Designing a small helical binder for a WXG100 protein

A lone histidine stands near one end of the site, at the edge of a long helical surface rich in leucine, valine and isoleucine. That surface belongs to our target, a WXG100 family type VII secretion target from Actinomycetes. All structures and binding effects described here come from a prediction model, so they are informed guesses and not measurements.

The target sequence is: MNSNDPNYSPLRDVAQNPEATARYLADVQRVLLDIGRNLETLAQEIRVHCRDTHVEGDRFYDAWLRAQPVERAFKDVLRNVEAVTKGLEKGAYKRRAHDEAVANTARKRKEKELERQRKKTPQPLQAAPTPPQQGASSQNIGYGGPTSIYDMGTRESA

The starting binder, a 65-residue minibinder, is: MKKISKKERDILLKRIRKELSEMIALLKEALKYFESLNDDGDFKDVKKALRGIISNLEEIIKALS

Structure prediction before any mutation:
């Protein structure tokens, strides 16, 4: 845990782990949404303050005019917060689609290799066939994440 | 309508600048994460938007000074 090492990057480990990546992106999105809500509240307070800040010699519209660049900057910030939120959703979707395509390709190659081995090795059915789905917990390593809230109560020994 | 003194206004502005600075720090950390990714452009728009937010918040802090 030393961010001063130029070769050390704790975020590199996160990027290589799909589960950790998904959690980090969700956390970033949550933080950004919280920032957006805080900025909306803060922007209203600043708008009221700036529009009420009068300087001696002001015409009736000068405080309002001076407030406009600040109000525009807040509008631009809020627009960009929405753009980040949408960009995170798109990026997460593309990453998940890529990981799924990689896993599907690997599965198809493994199935072809196993079928080629069966043709080369005439093996009788000595052992009960084991459905590939039973190994899901042991085959989850490096695929889609081992922690699925939907899946936490369905583990069975067969 | 409540009228605030110059001293009360200065305190409010200092608090607002502090809150904006803390938000900028959080956003810079998130930007470092995305800049460290080998993402092949998947998060290019995210990085651009984050840089824009940080720049605009810095401008707001300057305008409130």

The binder has two helices joined by a loop. Its first helix runs from the target's histidine, H49, past I46, L39 and I35 to Y24. The loop meets the target's L25, L88 and G91, and the second helix returns along V84, V77 and F74. Each variant is built on, and compared with, the best design so far, which we call the parent sequence.

What happens if we make the swap N56D in the binder's second helix?

Result: The variant is expected to be a stronger binder. Both asparagine and the similarly shaped aspartate rest against the target's V77, but aspartate also brings a negative charge close to the target's D76. Like charges ought to repel, so the contacts do not explain the gain. N56D enters the parent sequence.

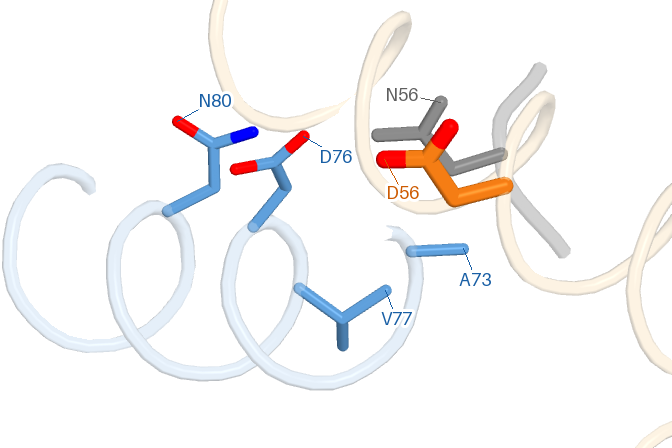
N56D near the target's D76, V77 and N80, with the old side chain in gray, the new one in orange and target residues in blue. The close-ups each come from a single predicted structure, whose polar contacts are dashed; the text goes by what most predictions agree on, which may be fewer bonds.

What about I53M, one turn earlier in the same helix?

Result: This swap is predicted to improve binding. Isoleucine lies against the target's V77, N80 and V81. Methionine keeps those neighbors and also reaches the target's L32. A longer, flexible, unbranched side chain probably fills this hydrophobic space better. I53M is carried forward.

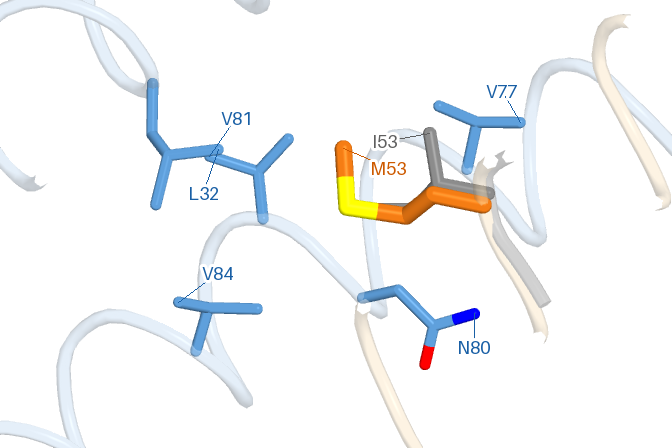
I53M among the target's L32, V77, N80 and V81.

Suppose we combine L13F in the first helix, F43Y in the loop and V46A in the second helix?

Result: We expect a weaker binder. Leucine 13 sits against the target's H49, whereas phenylalanine only brushes H49 and C50. Tyrosine 43 retains the target's L25, L88 and G91 and adds R95. Alanine 46 still meets the target's G87 and L88, though with less nonpolar surface than valine. Elsewhere, the binder's A49 loses the target's N80, and its I60 loses V70. Looser packing may be the cost, but no single swap can be blamed. The parent sequence stays.

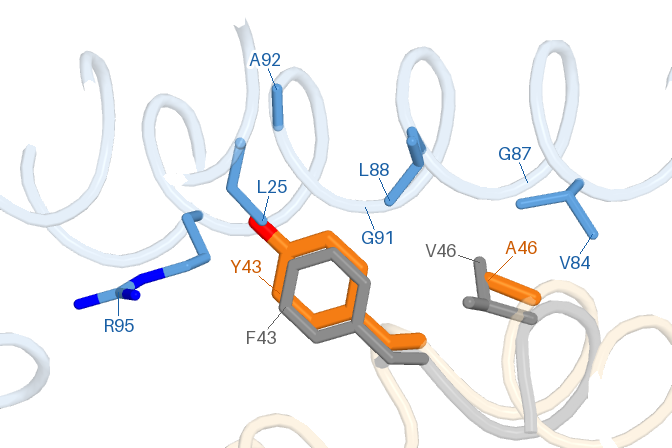
F43Y and V46A beside the target's L25, G87, L88, G91 and R95.

What does reversing a charge in the first helix, with R15D, do?

Result: Predicted binding is about the same. The binder's R15 forms a salt bridge with the target's E45 in the starting model, but in the current parent sequence it has no persistent partner, and neither does aspartate. That pairing seems to contribute little. Arginine is retained.

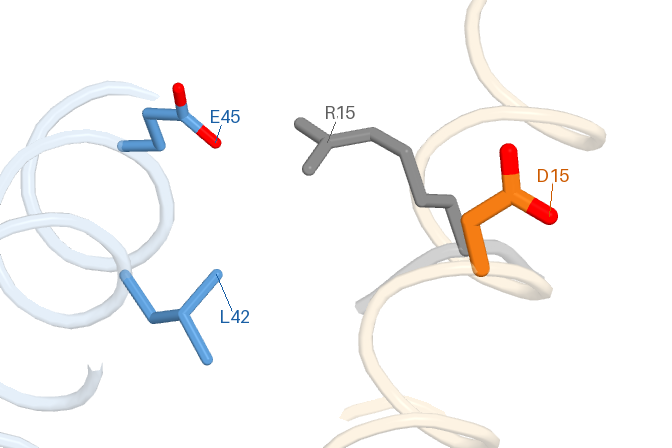
R15D with the target's L42 and E45.

How does the binder respond to L37S in the first helix, D42E in the loop and A49T in the second helix?

Result: The combination is predicted to impair binding severely. In the parent sequence, L37 grazes the target's R95, D42 leans on its K94, and A49 sits against its N80. The variant cannot be placed reliably on the target, so we have no new contacts to read. Serine removes hydrophobic surface, and threonine adds a branch that helices tolerate less well than alanine, but these are only possible causes. All three swaps are dropped.

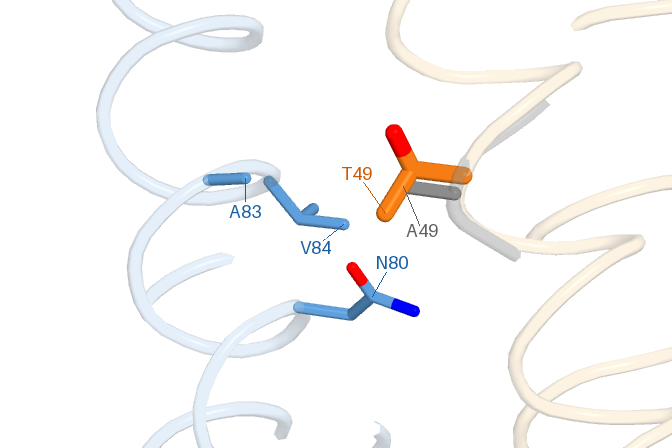
A49T next to the target's N80, A83 and V84.

Now take I16H and L37E in the first helix, with V46F in the second. Which way does binding move?

Result: This variant is expected to be a weaker binder. The binder's I16 lies against the target's I46, a natural hydrophobic pairing, while the more polar histidine meets the target's L42 instead. Position 37 stays marginal, trading a light touch on the target's R95 for one on A15. Phenylalanine 46 adds the target's V84 to G87 and L88, and the binder's D56 gains a hydrogen bond to the target's N80. However, the binder's Y33, A49 and I60 lose the target's Y24, N80 and V70, respectively. The new contacts apparently fail to repay these scattered losses, and the parent sequence stands.

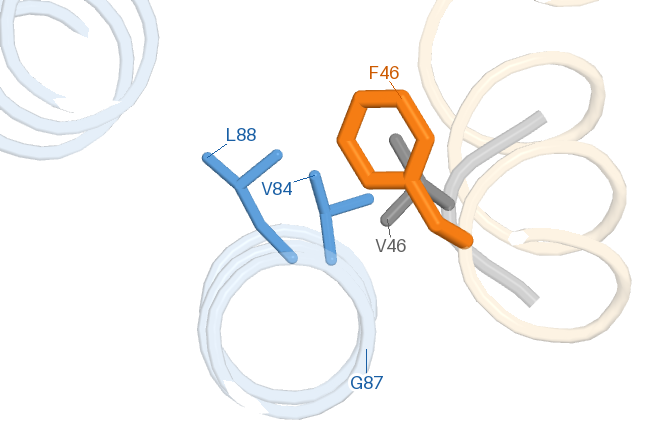
V46F facing the target's V84, G87 and L88.

What if every swap stays hydrophobic, with L12M in the first helix and L50V and I60L in the second?

Result: A much weaker binder is predicted. In the parent sequence, L12 only skims the target's E45, but L50 rests on its V84, and I60 nestles against V70, A73 and F74. The model finds no trustworthy arrangement for the variant. Shortening one side chain and moving the branch of another may spoil a close fit, though we cannot separate the swaps. None is kept.

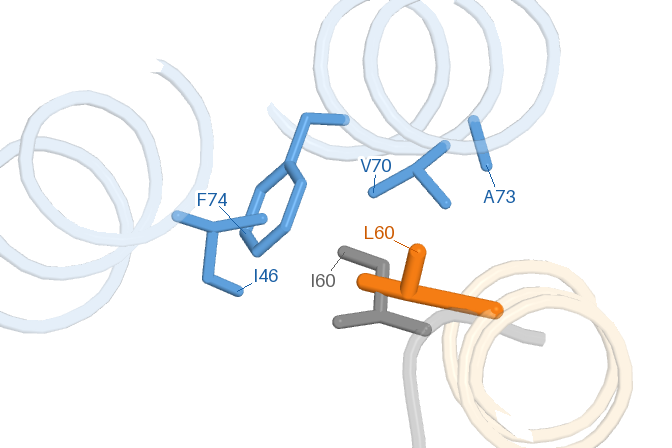
I60L near the target's I46, V70, A73 and F74.

Where do L26T in the first helix and K44V and G52A in the second take us?

Result: Together they are predicted to improve binding. Leucine 26 lightly touches the target's V31, and threonine lightly touches both V31 and I35. Position 44 has no lasting target contact in either form, and position 52 just brushes the target's N80 in both. Elsewhere, the binder's L20 gains the target's L42, while its L57 loses L39 and its D45 loses a salt bridge to K90. These contacts offer no clear explanation. Alanine may steady the helix better than glycine, but that idea is not tested alone. All three swaps join the parent sequence.

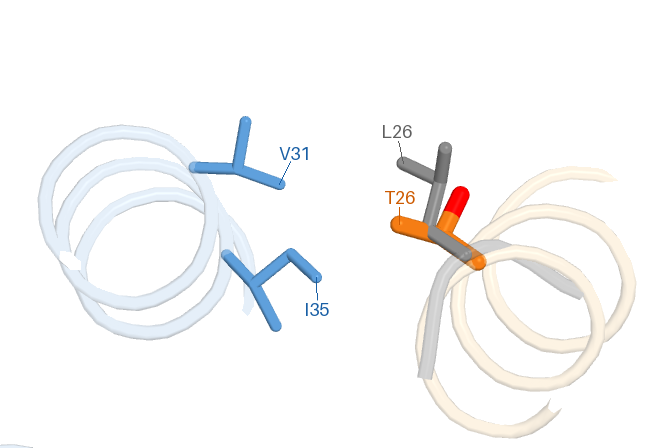
L26T alongside the target's V31 and I35.

What difference does one extra carbon make, with V46I in the second helix?

Result: It is predicted to impair binding sharply. Isoleucine meets the target's G87 and L88 just as valine does, but the binder's nearby F43 loses the target's L25. Glycine has no side chain, so position 46 lies close to the target's backbone, and extra bulk may prop the loop away. Since the variants containing alanine or phenylalanine here also fall behind, albeit with other swaps, valine may be about the right size. It stays.

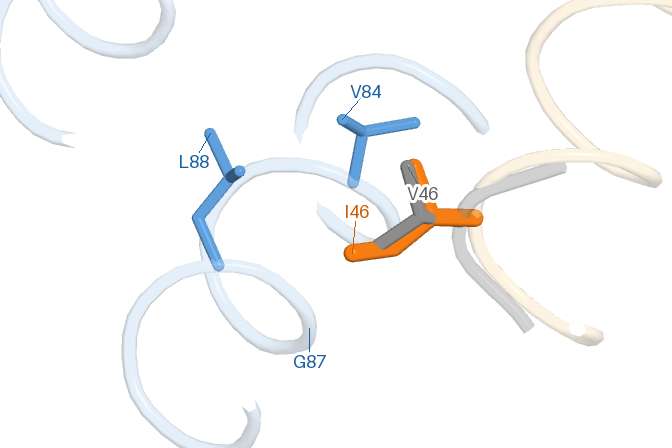
V46I opposite the target's V84, G87 and L88.

Consider L13N in the first helix with L50W and I60Y in the second. What should we expect?

Result: The prediction is for a far weaker binder, with no dependable placement on the target. The original side chains cover the target's H49 from position 13, V84 from position 50, and V70, A73 and F74 from position 60. Asparagine gives up nonpolar surface, and the large rings may not fit between the helices. Both variants that alter positions 50 and 60 fare badly, which suggests a need for particular shapes, though neither isolates a position. The swaps are discarded.

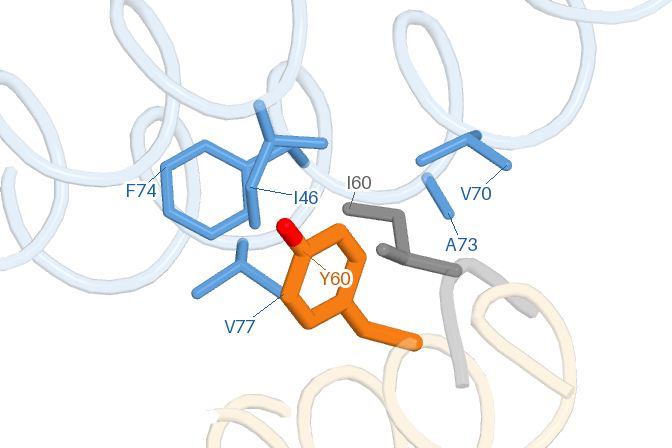
I60Y amid the target's V70, A73, F74 and V77.

What follows from M53P, in the middle of the second helix?

Result: This variant is expected to be a much weaker binder. Methionine lies against the target's V77, N80 and V81, whereas proline meets N80 and V84, and the whole binder shifts. The binder's L13, D42 and F43 lose the target's H49, K94 and L25, respectively. Proline lacks methionine's reach and cannot donate a backbone hydrogen bond, so it probably distorts the helix. Methionine remains.

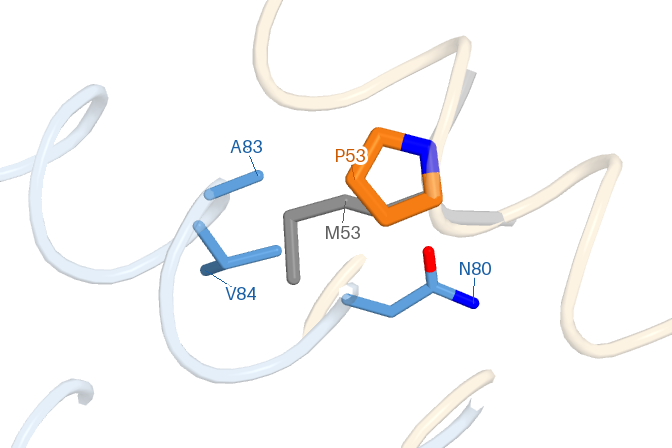
M53P by the target's N80, A83 and V84, with the old binder overlaid on the new pose.

Does removing a hydroxyl group from the first helix, with Y33F, matter?

Result: Binding is predicted to be essentially unchanged. Tyrosine rests on the target's Y24, and phenylalanine keeps that contact while adding L11, V14 and A15. Either ring seems to serve, and a wider set of neighbors need not bring a benefit. The swap is not adopted here.

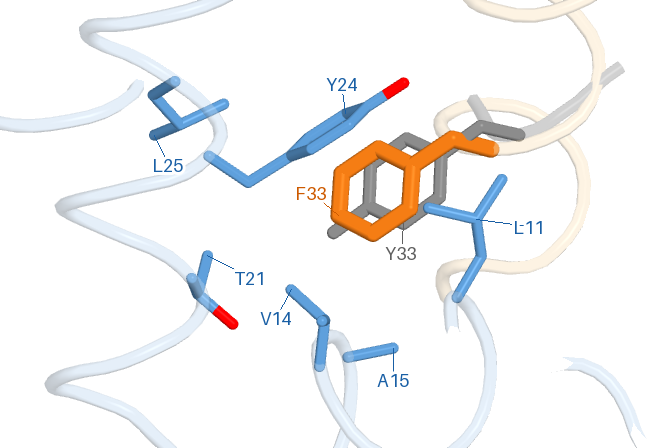
Y33F with the target's L11, V14, A15 and Y24.

What about K2N, near the binder's amino terminus?

Result: We expect a binder of similar strength. Neither lysine nor asparagine holds a steady contact with the target, which probably explains the indifference. The parent sequence keeps lysine.

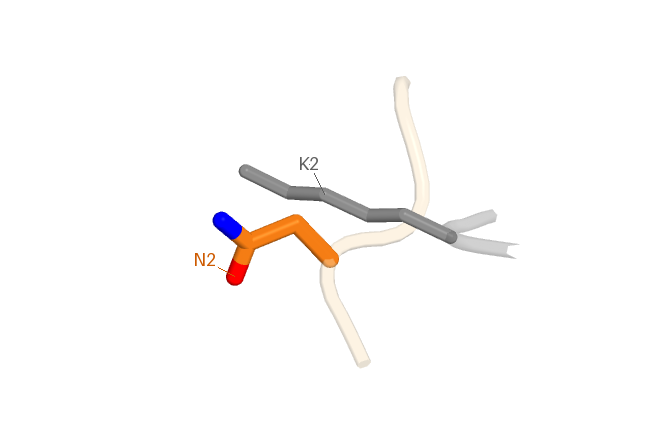
K2N, with the old binder overlaid on the new pose and no target residue close enough to draw.

What happens when D42L takes a charge out of the loop between the helices?

Result: The predicted effect is negligible. Aspartate and leucine both lean on the target's K94. Lysine has a long hydrocarbon stem beneath its charged tip, so it can plausibly accommodate either neighbor. Aspartate stays.

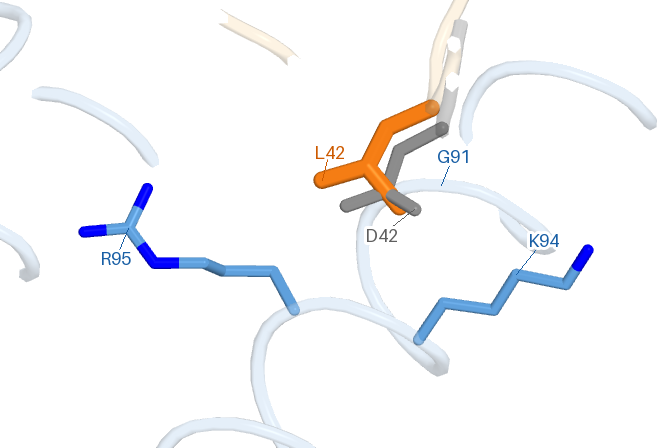
D42L near the target's G91, K94 and R95.

And if we change the binder's first residue, with M1K?

Result: The variant is expected to bind about as well as the parent sequence. Methionine touches the target's V48 and D52, while lysine settles on no partner. Contacts from a presumably mobile chain end seem dispensable. The swap is left out.

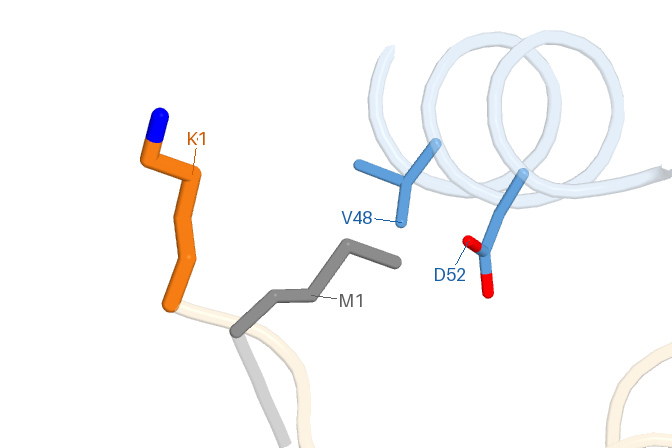
M1K with the target's V48 and D52.

How does the loop respond to F43L?

Result: This swap is predicted to impair binding greatly. Phenylalanine sits against the target's L25, L88 and G91, but leucine merely grazes G87. The binder's L13, E19 and D42 also lose the target's H49, L42 and K94, respectively. A broad, flat ring probably anchors the loop in the space beside the target's G91, helping to seat the whole binder. Phenylalanine is retained.

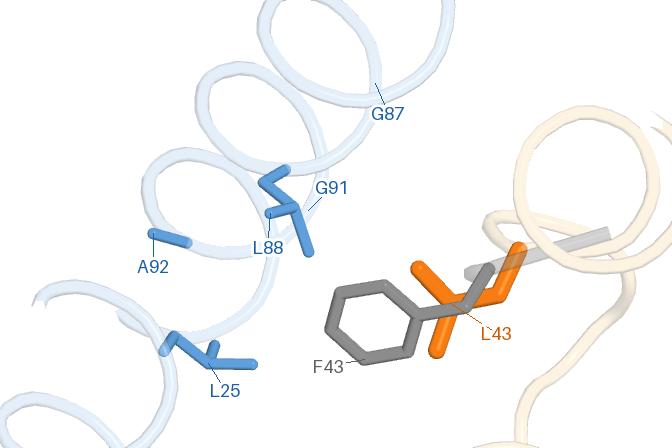
F43L among the target's L25, G87, L88 and G91.

What do we get from I4M near the amino terminus, with L12F and Y33F in the first helix?

Result: The variant is expected to be a stronger binder. Position 4 makes no regular target contact before or after, and position 33 rests on the target's Y24 with either ring. Leucine 12 only skims the target's E45, whereas phenylalanine settles against E45, I46 and H49. The binder's L27 and M53 also pick up the target's L32. Because Y33F alone makes little difference, the new ring at position 12 is a plausible source of the gain, although it is never tested by itself. All three swaps are kept.

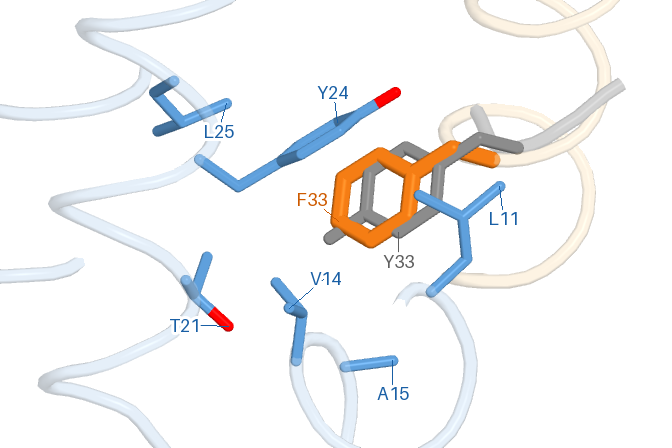
Y33F near the target's A15, Y24 and L25.

This last variant is the best overall, and it is expected to be a much stronger binder than the starting design, with a confidently modelled interface. It carries I4M, L12F, L26T, Y33F, K44V, G52A, I53M and N56D.

Its sequence is: MKKMSKKERDIFLKRIRKELSEMIATLKEALKFFESLNDDGDFVDVKKALRAMISDLEEIIKALS

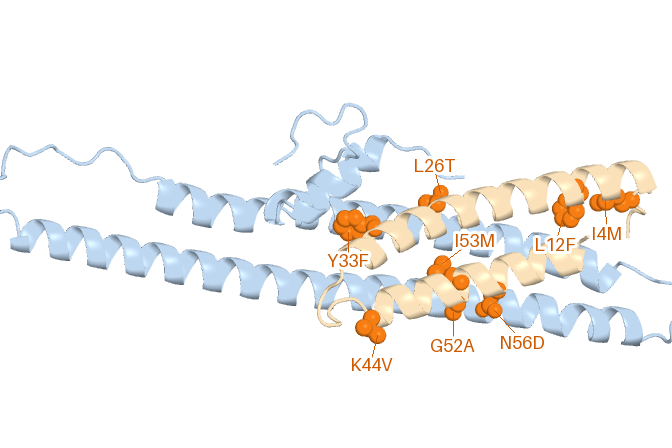
The final complex, with the target in pale blue, the binder in pale orange and side chains that differ from the start as orange spheres.

So what does this target want from a binder? The predictions favor a long hydrophobic face whose side chains closely match the target's shape. The clearest preferences are for phenylalanine at binder position 43, by the target's L25 and G91, a compact valine at 46 against its G87 and L88, and a flexible methionine at 53 reaching its L32, V77 and V81. Aspartate is favored over asparagine at 56, for reasons the contacts leave open.

With less certainty, since these swaps come in groups, the predictions favor the binder's L50 on the target's V84, its I60 on A73 and F74, and its F12, L13 and I16 around the target's I46 and H49. Either phenylalanine or tyrosine suits binder position 33, and positions 1, 2, 15 and 42 tolerate the swaps tried. The predictions argue against trading the ring at 43 for leucine, adding bulk at 46, putting proline at 53, or reshaping 50 and 60 together.